The target was the bacterial antitoxin SocA-like Panacea domain-containing protein.

Target sequence: MKITFDIPWTRYALIAELAKRLDGVNPQFGKTVLEKLVFFLQEIYGIKCGYDFELYSYGPFDSQLLGDLDLVEHWGGVTVLRVNNSFGGYRIQPSEKVDSIVGKAKEFIEDQKTEKALDDLVSNYGAMTARDLELRATTVYVERGLRKKGEYRSKEKICSLVSQIKPKFDFQEIEQAVLELKKRSHIEFTD

Starting minibinder: MRRFRVALFRGGRIQRYNARVDDDDDDDPASFDEVAARARAQLRRILSRRGPPFSFSIELTDLDR

Predicted structure:
Amino acid sequence: MKITFDIPWTRYALIAELAKRLDGVNPQFGKTVLEKLVFFLQEIYGIKCGYDFELYSYGPFDSQLLGDLDLVEHWGGVTVLRVNNSFGGYRIQPSEKVDSIVGKAKEFIEDQKTEKALDDLVSNYGAMTARDLELRATTVYVERGLRKKGEYRSKEKICSLVSQIKPKFDFQEIEQAVLELKKRSHIEFTD
Amino acid sequence: MRRFRVALFRGGRIQRYNARVDDDDDDDPASFDEVAARARAQLRRILSRRGPPFSFSIELTDLDR
């Protein structure tokens, strides 16, 4: 008897590659930032990673991503460190096997579409704080949900839904994020 | 060839994989328990090979039934 598994080396390689690209770029690159950047790769840039993000109290989330991160750390592709600051959190750094893990999905990582998406992702979102990314990820999630349902999408409707989901953000912050995403064509609405 | 869904449980997390099983003799397919035992042994080999040992369990679902 022979058993063959579909091990998702593309997902592991992507985590390792993001750690490389964000190293020295984002001092808050940890679990939360990783989650939002992978969400953007799937929902903005169309890079199919195989995650199924659902909206939870703290924005889009798929628990498989953190399990994948744990495996990449286990193999020595990254180091995940608890940060001793006023709010805590984690930081992710490339480690000794990072290039070996990227190499497991070389064709995927070196694909022109993937490379362009990663370049644009880092340029637009790579230096953002976890808080700023949470707001923008929630906004994208809301707009995509309305789009999927065929519902009318206005600035006011998107802002209202985001405010209900994330009451810690004030109206000005939400409106600024909505307009920024619209200007980049990362969300769409009629006004 | 038989198809299975594998749910791997580790550290309070769930990883999902698909498995394809090719029996040596189509007229004498391995039992569900034999497939589960072999799948667990192979996944341990693939996933923990170059790192420290870790514990996990699996739940196997036959996709052809």
């Amino acid at each position: 008897m022979k058993i063959t598994f579909d091990i998702p080396w593309t997902r592991y390689a992507l985590i390792a590659e993001l750690a490389k690209r964000l190293d020295g770029v984002n001092p808050q690159f940890g679990k939360t930032v990783l989650e939002k950047l992978v969400f953007f790769l799937q929902e903005i840039y169309g890079i199919k990673c195989g995650y199924d993000f659902e909206l939870y109290s703290y924005g889009p989330f798929d628990s498989q991503l953190l399990g994948d991160l744990d495996l990449v750390e286990h193999w020595g592709g990254v180091t995940v460190l608890r940060v001793n600051n006023s709010f805590g959190g984690y930081r992710i750094q490339p480690s000794e096997k990072v290039d070996s893990i990227v190499g497991k999905a070389k064709e995927f990582i070196e694909d022109q579409k993937t490379e362009k998406a990663l370049d644009d992702l880092v340029s637009n979102y790579g230096a953002m704080t976890a808080r700023d990314l949470e707001l923008r990820a929630t906004t994208v999630y809301v707009e995509r949900g309305l789009r999927k349902k065929g519902e009318y999408r206005s600035k006011e409707k998107i802002c209202s839904l985001v405010s209900q989901i994330k009451p810690k953000f004030d109206f000005q912050e939400i409106e600024q994020a909505v307009l920024e995403l619209k200007k980049r064509s990362h969300i769409e609405f009629t006004d | 060839m038989r198809r299975f869904r594998v749910a791997l449980f580790r550290g309070g997390r769930i990883q999902r994989y698909n498995a394809r099983v090719d029996d040596d003799d189509d007229d004498d397919p391995a039992s569900f328990d034999e497939v589960a035992a072999r799948a667990r042994a192979q996944l341990r080999r693939i996933l923990s090979r170059r790192g420290p040992p870790f514990s996990f369990s699996i739940e196997l679902t036959d996709l052809d039934r």

All structures and binding effects here were predicted by computer, and none was measured.

## Step 1: I14A

I14, on the binder's second strand, only grazed target Q64. With alanine there, predicted affinity was essentially unchanged, and the starting design remained the current lead. A14 grazed Q64 too, so the larger side chain probably added little.

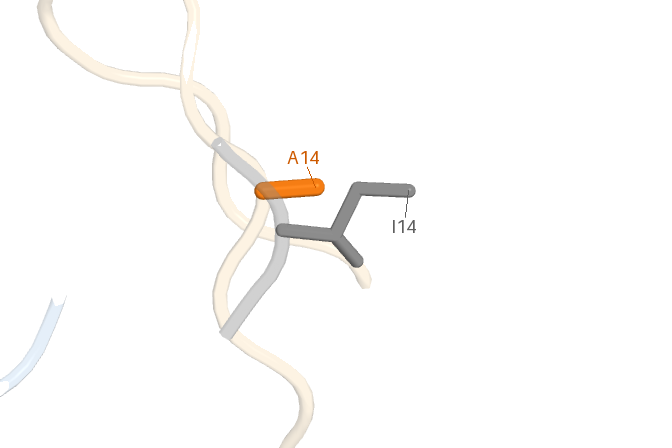
I14A, with no target residue near enough to draw; close-ups show old side chains gray, new ones orange and target residues blue. These views use one predicted model apiece and draw its polar contacts as dashes; the text counts only contacts that most of the models share.

## Step 2: Q15L and D23V

Binder Q15, on the second strand, lay against target G67 and hydrogen-bonded to D68, while loop residue D23 brushed target M1. Predicted binding was far weaker, and the pair was dropped. The model could not place the binder reliably. Losing either polar side chain may have been responsible.

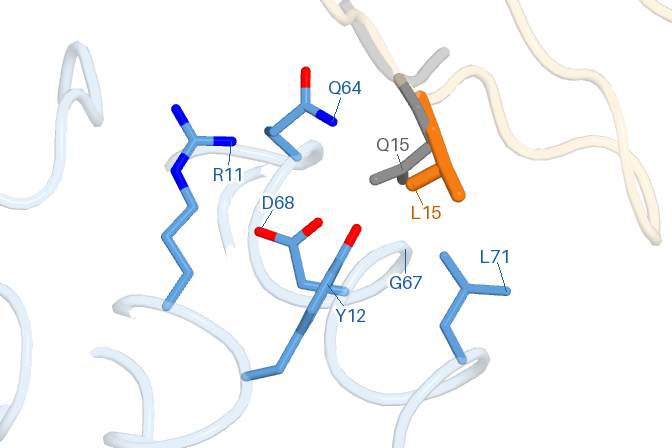
Q15L, with target Y12, G67, D68 and L71.

## Step 3: D22V and L47Y

Binder D22 paired its backbone with target K2, and L47, in the first helix, met target W75 through packing and a backbone hydrogen bond. The pair came out behind in the prediction. Those contacts survived, and Y47 added a hydrogen bond to target Y12 and packing on Y12 and L71. The contacts did not explain the decline.

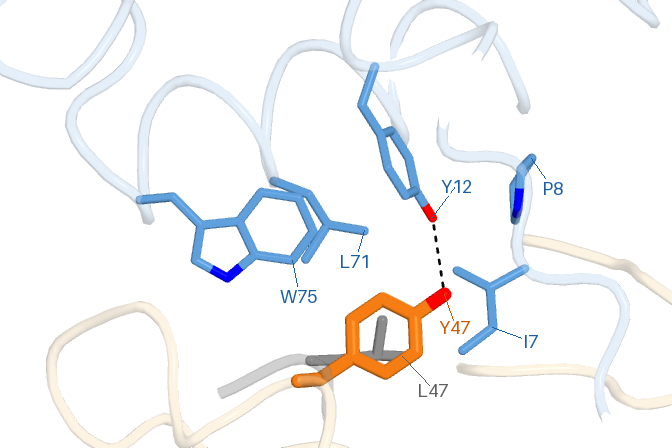
L47Y, with target Y12, L71 and W75.

## Step 4: V35W

V35, in the binder's first helix, rested on target M1. Tryptophan made predicted affinity much lower, and no trustworthy complex emerged. Its large ring system probably did not fit a space suited to valine.

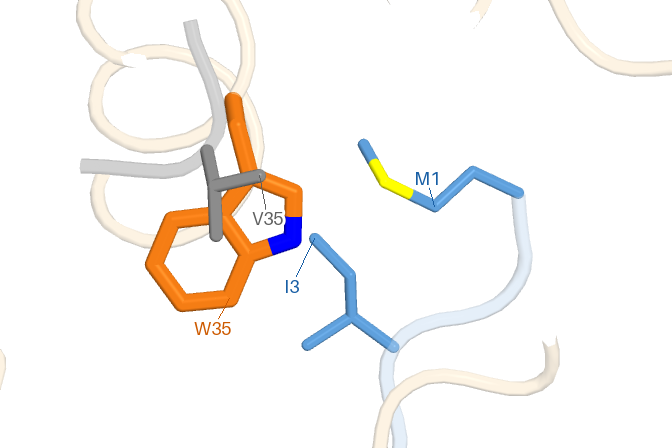
V35W, with target M1 and I3.

## Step 5: F54A

Binder F54 reached from a loop to target H74. Trimming it to alanine left predicted binding far weaker. A54 made no lasting target contact, suggesting that the phenyl ring was needed to cover this part of the target's helix.

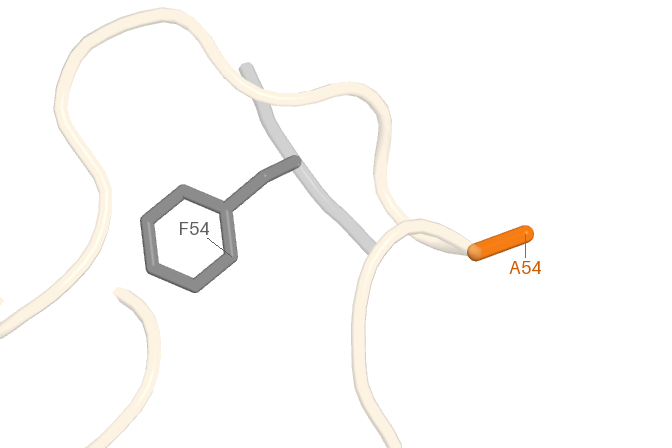
F54A, with the old binder overlaid on the new pose and no target residue near enough to draw.

## Step 6: Q15H

Binder Q15, which touched target G67 and hydrogen-bonded to D68, became histidine. Predicted affinity was higher, and this design became the current lead. H15 gave up the hydrogen bond but lay against both G67 and L71. Glycine leaves an open patch on a helix, which a flat ring may have covered well.

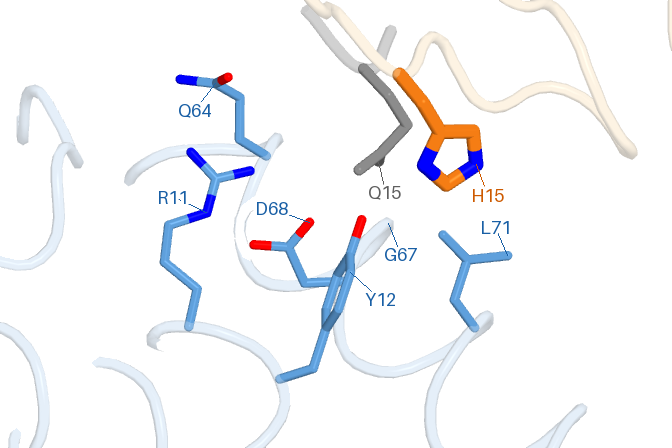
Q15H, with target G67, D68 and L71.

## Step 7: I46P

In the current lead, first-helix residue I46 packed against target F5 and W9. Proline put the design far behind in the prediction, with no dependable binding arrangement. Lacking a backbone NH, it probably disrupted the helix as well as removing hydrophobic bulk.

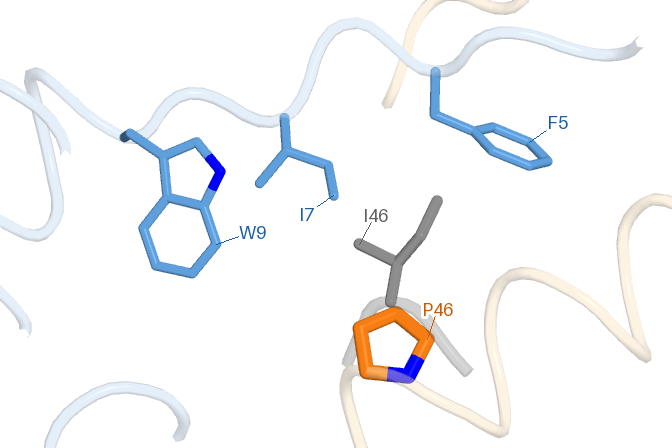
I46P, with target F5, I7 and W9.

## Step 8: L43F

L43, in the same binder helix, also sat against target F5. Predicted binding was much weaker with phenylalanine. F43 touched both F5 and I7, but binder N18 lost some of its hydrogen bonding to target D6. The bulkier ring may have disturbed the neighboring strand pairing.

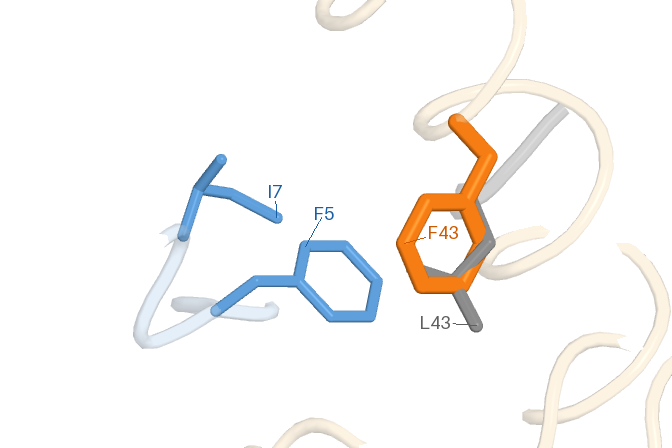
L43F, with target F5 and I7.

## Step 9: G11R and R13H

Binder loop residue G11 had no stable target contact. R13, on the second strand, touched target L66 and G67 and formed a salt bridge with D70, but sat near the positive K31. Together the mutations came out ahead in the prediction, and both entered the current lead.

H13 packed on L66, G67 and D70 without the like-charge encounter, while binder R11 and R10 now formed salt bridges with D70. Moving positive charge away from K31 plausibly helped, though neither mutation was tested alone.

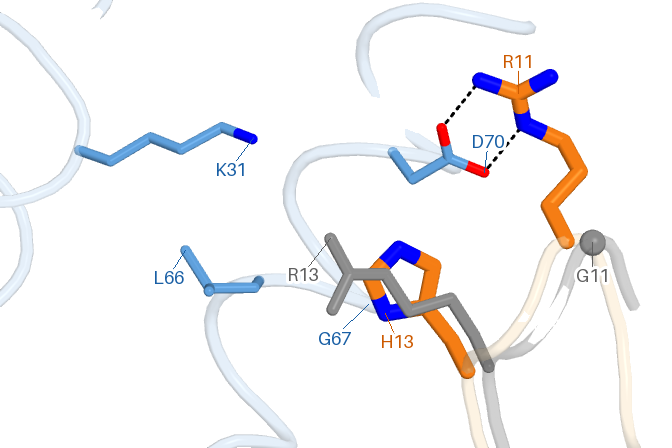
R13H and G11R, with target K31, L66, G67 and D70.

## Step 10: R11F and R49Y

Binder R11 was salt-bridged to target D70, while R49, in another loop, had no persistent partner. Predicted affinity was lower, so both arginines stayed. Y49 packed against target W75, I101 and K104 and hydrogen-bonded to S100, but F11 scarcely reached D70. Losing a polar partner for that aspartate may have outweighed the new contacts, although the effects were not separated.

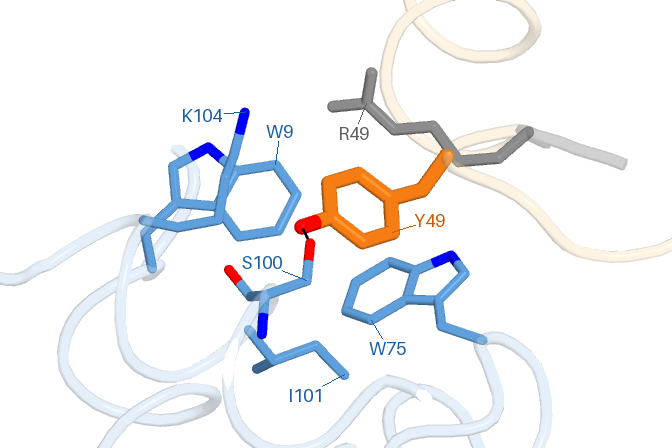
R49Y, with target W75, S100, I101 and K104.

## Step 11: V35T

By now, binder V35 only skimmed target M1 and I3. Threonine gave weaker predicted binding. T35 touched M1, but binder R38 lost its hydrogen bond to M1 and its packing on I3. Taken with the tryptophan result, this suggested a site that preferred a small, nonpolar side chain.

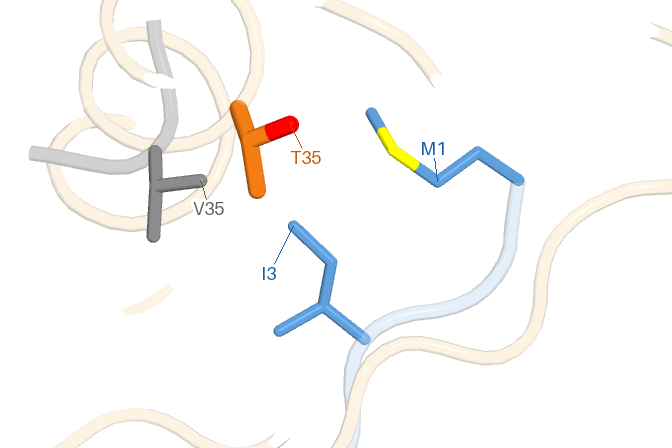
V35T, with target M1 and I3.

## Step 12: D24E

Binder loop residue D24 hydrogen-bonded to the backbone of target M1. Glutamate came out about level in the prediction and was not adopted. E24 merely brushed M1, so that hydrogen bond seemed dispensable.

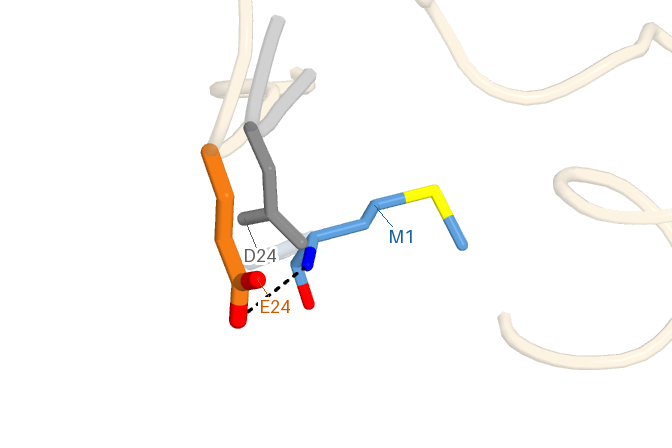
D24E, with target M1.

## Step 13: R38E

R38, in the binder's first helix, packed on target M1 and I3 and hydrogen-bonded to the M1 backbone. Reversing its charge left predicted affinity about the same, and arginine stayed. E38 lost the hydrogen bond but kept the packing, which apparently mattered more than charge.

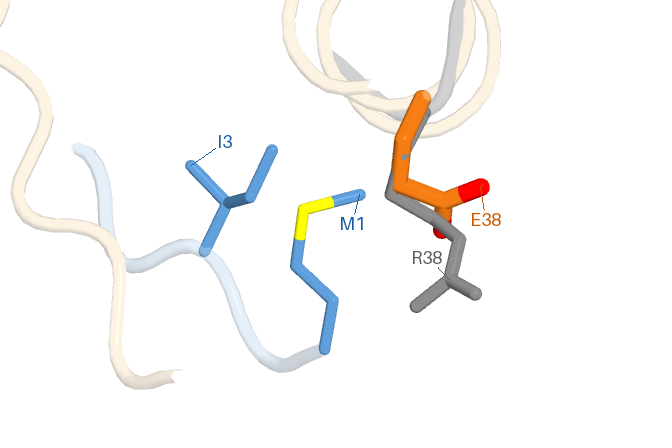
R38E, with target M1 and I3.

## Step 14: R11H

Binder R11 lay against target D70 in a salt bridge. With histidine, predicted binding held roughly steady, and the current lead stood. H11 kept the packing and hydrogen-bonded to D70, suggesting that a polar partner could serve without a full positive charge.

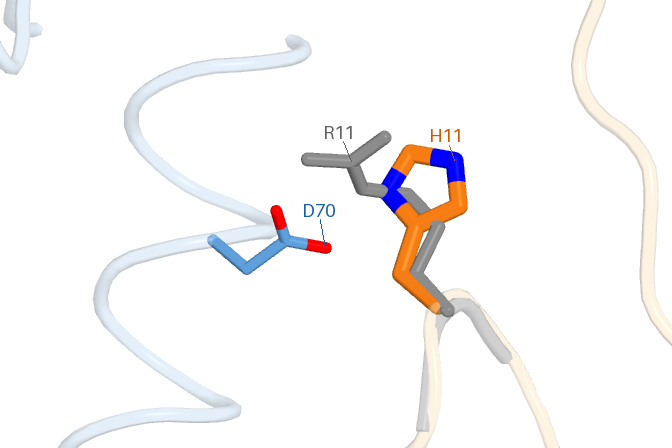
R11H, with target D70.

## Step 15: V6I

V6, on the binder's first strand, made only glancing contact with target F5. Isoleucine made no clear difference to predicted affinity and was not kept. I6 did pack on F5, but that ring, already surrounded by binder side chains, perhaps had little more to offer.

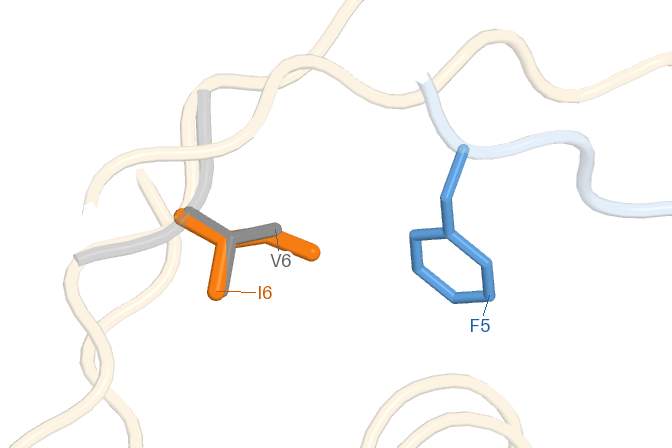
V6I, with target F5.

## Step 16: H15R and R20A

On the binder's second strand, H15 covered target G67 and L71, and R20 paired its backbone with target T4. The double mutant fell far behind in the prediction and was discarded. A20 kept the pairing, while R15 retained the packing, reached D68 and hydrogen-bonded to the G67 backbone. Elsewhere, binder R10 lost a hydrogen bond to target H74, and binder R11 stopped packing on target D70. The loop may have shifted, but neither mutation could be singled out.

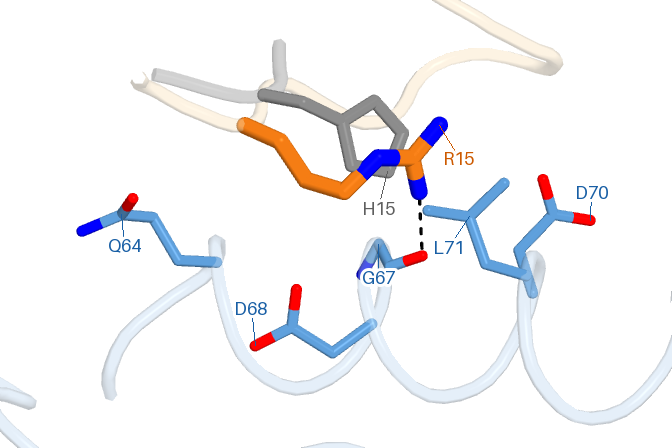
H15R, with target G67, D68, D70 and L71.

## Step 17: P52K

Binder loop residue P52 rested against target H74. Predicted binding was stronger with lysine, and the mutation was kept. K52 itself hardly touched H74, but binder R49 now packed on that histidine and hydrogen-bonded to it through backbone groups. Removing the rigid proline may have let the loop settle closer.

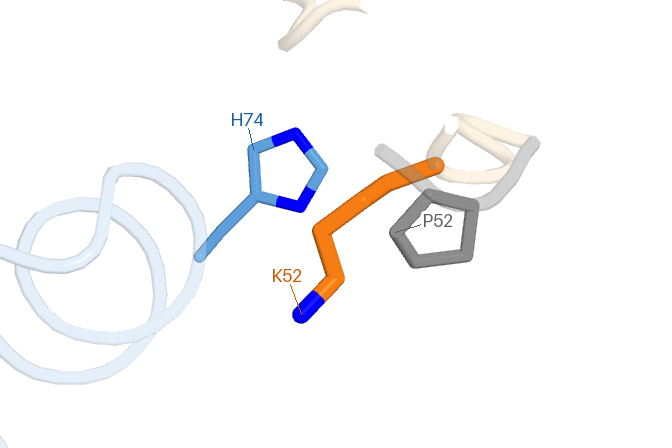
P52K, with target H74.

## What the target wants

The best design carried G11R, R13H, Q15H and P52K, and its predicted affinity was much higher than that of the starting design.

Final minibinder: MRRFRVALFRRGHIHRYNARVDDDDDDDPASFDEVAARARAQLRRILSRRGKPFSFSIELTDLDR

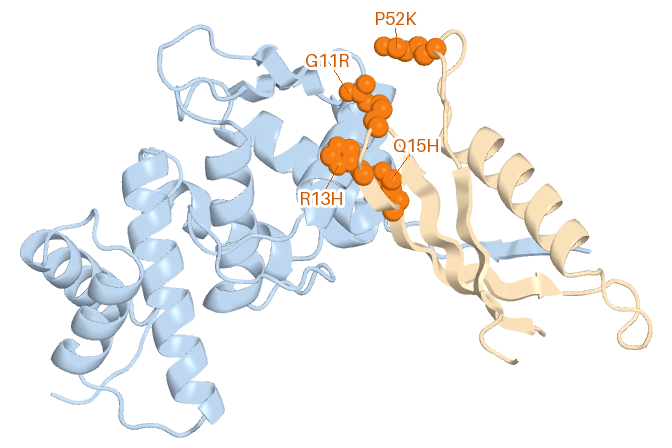
The final complex, with the target pale blue, the binder pale orange and side chains changed from the start as orange spheres.

The predictions favored a binder strand whose N18, R20 and D22 paired through their backbones with target D6, T4 and K2. Beside it, binder A19, V21, V35, A39, L43 and I46 covered target M1, I3 and F5 with modestly sized nonpolar side chains, while binder Y17 packed on target I7 and P8 and hydrogen-bonded to Y12.

Along the target's helix from L66 to W75, the predictions favored histidine at binder 15 over G67 and L71, and histidine at 13 combined with arginine at 11. Target D70 appeared to suit polar partners, with arginine or histidine serving at 11. Around target H74 and W75, the favored design had phenylalanine at 54, leucine at 47 and lysine rather than proline at 52, with R49 making the close contacts.

The predictions argued against extra bulk at binder 35 or 43, a polar side chain at 35, proline at 46, loss of the ring at 54 and possibly positive charge near target K31. Positions 6, 14, 24 and 38 tolerated the changes tried, and added contacts alone did not reliably bring stronger predicted binding.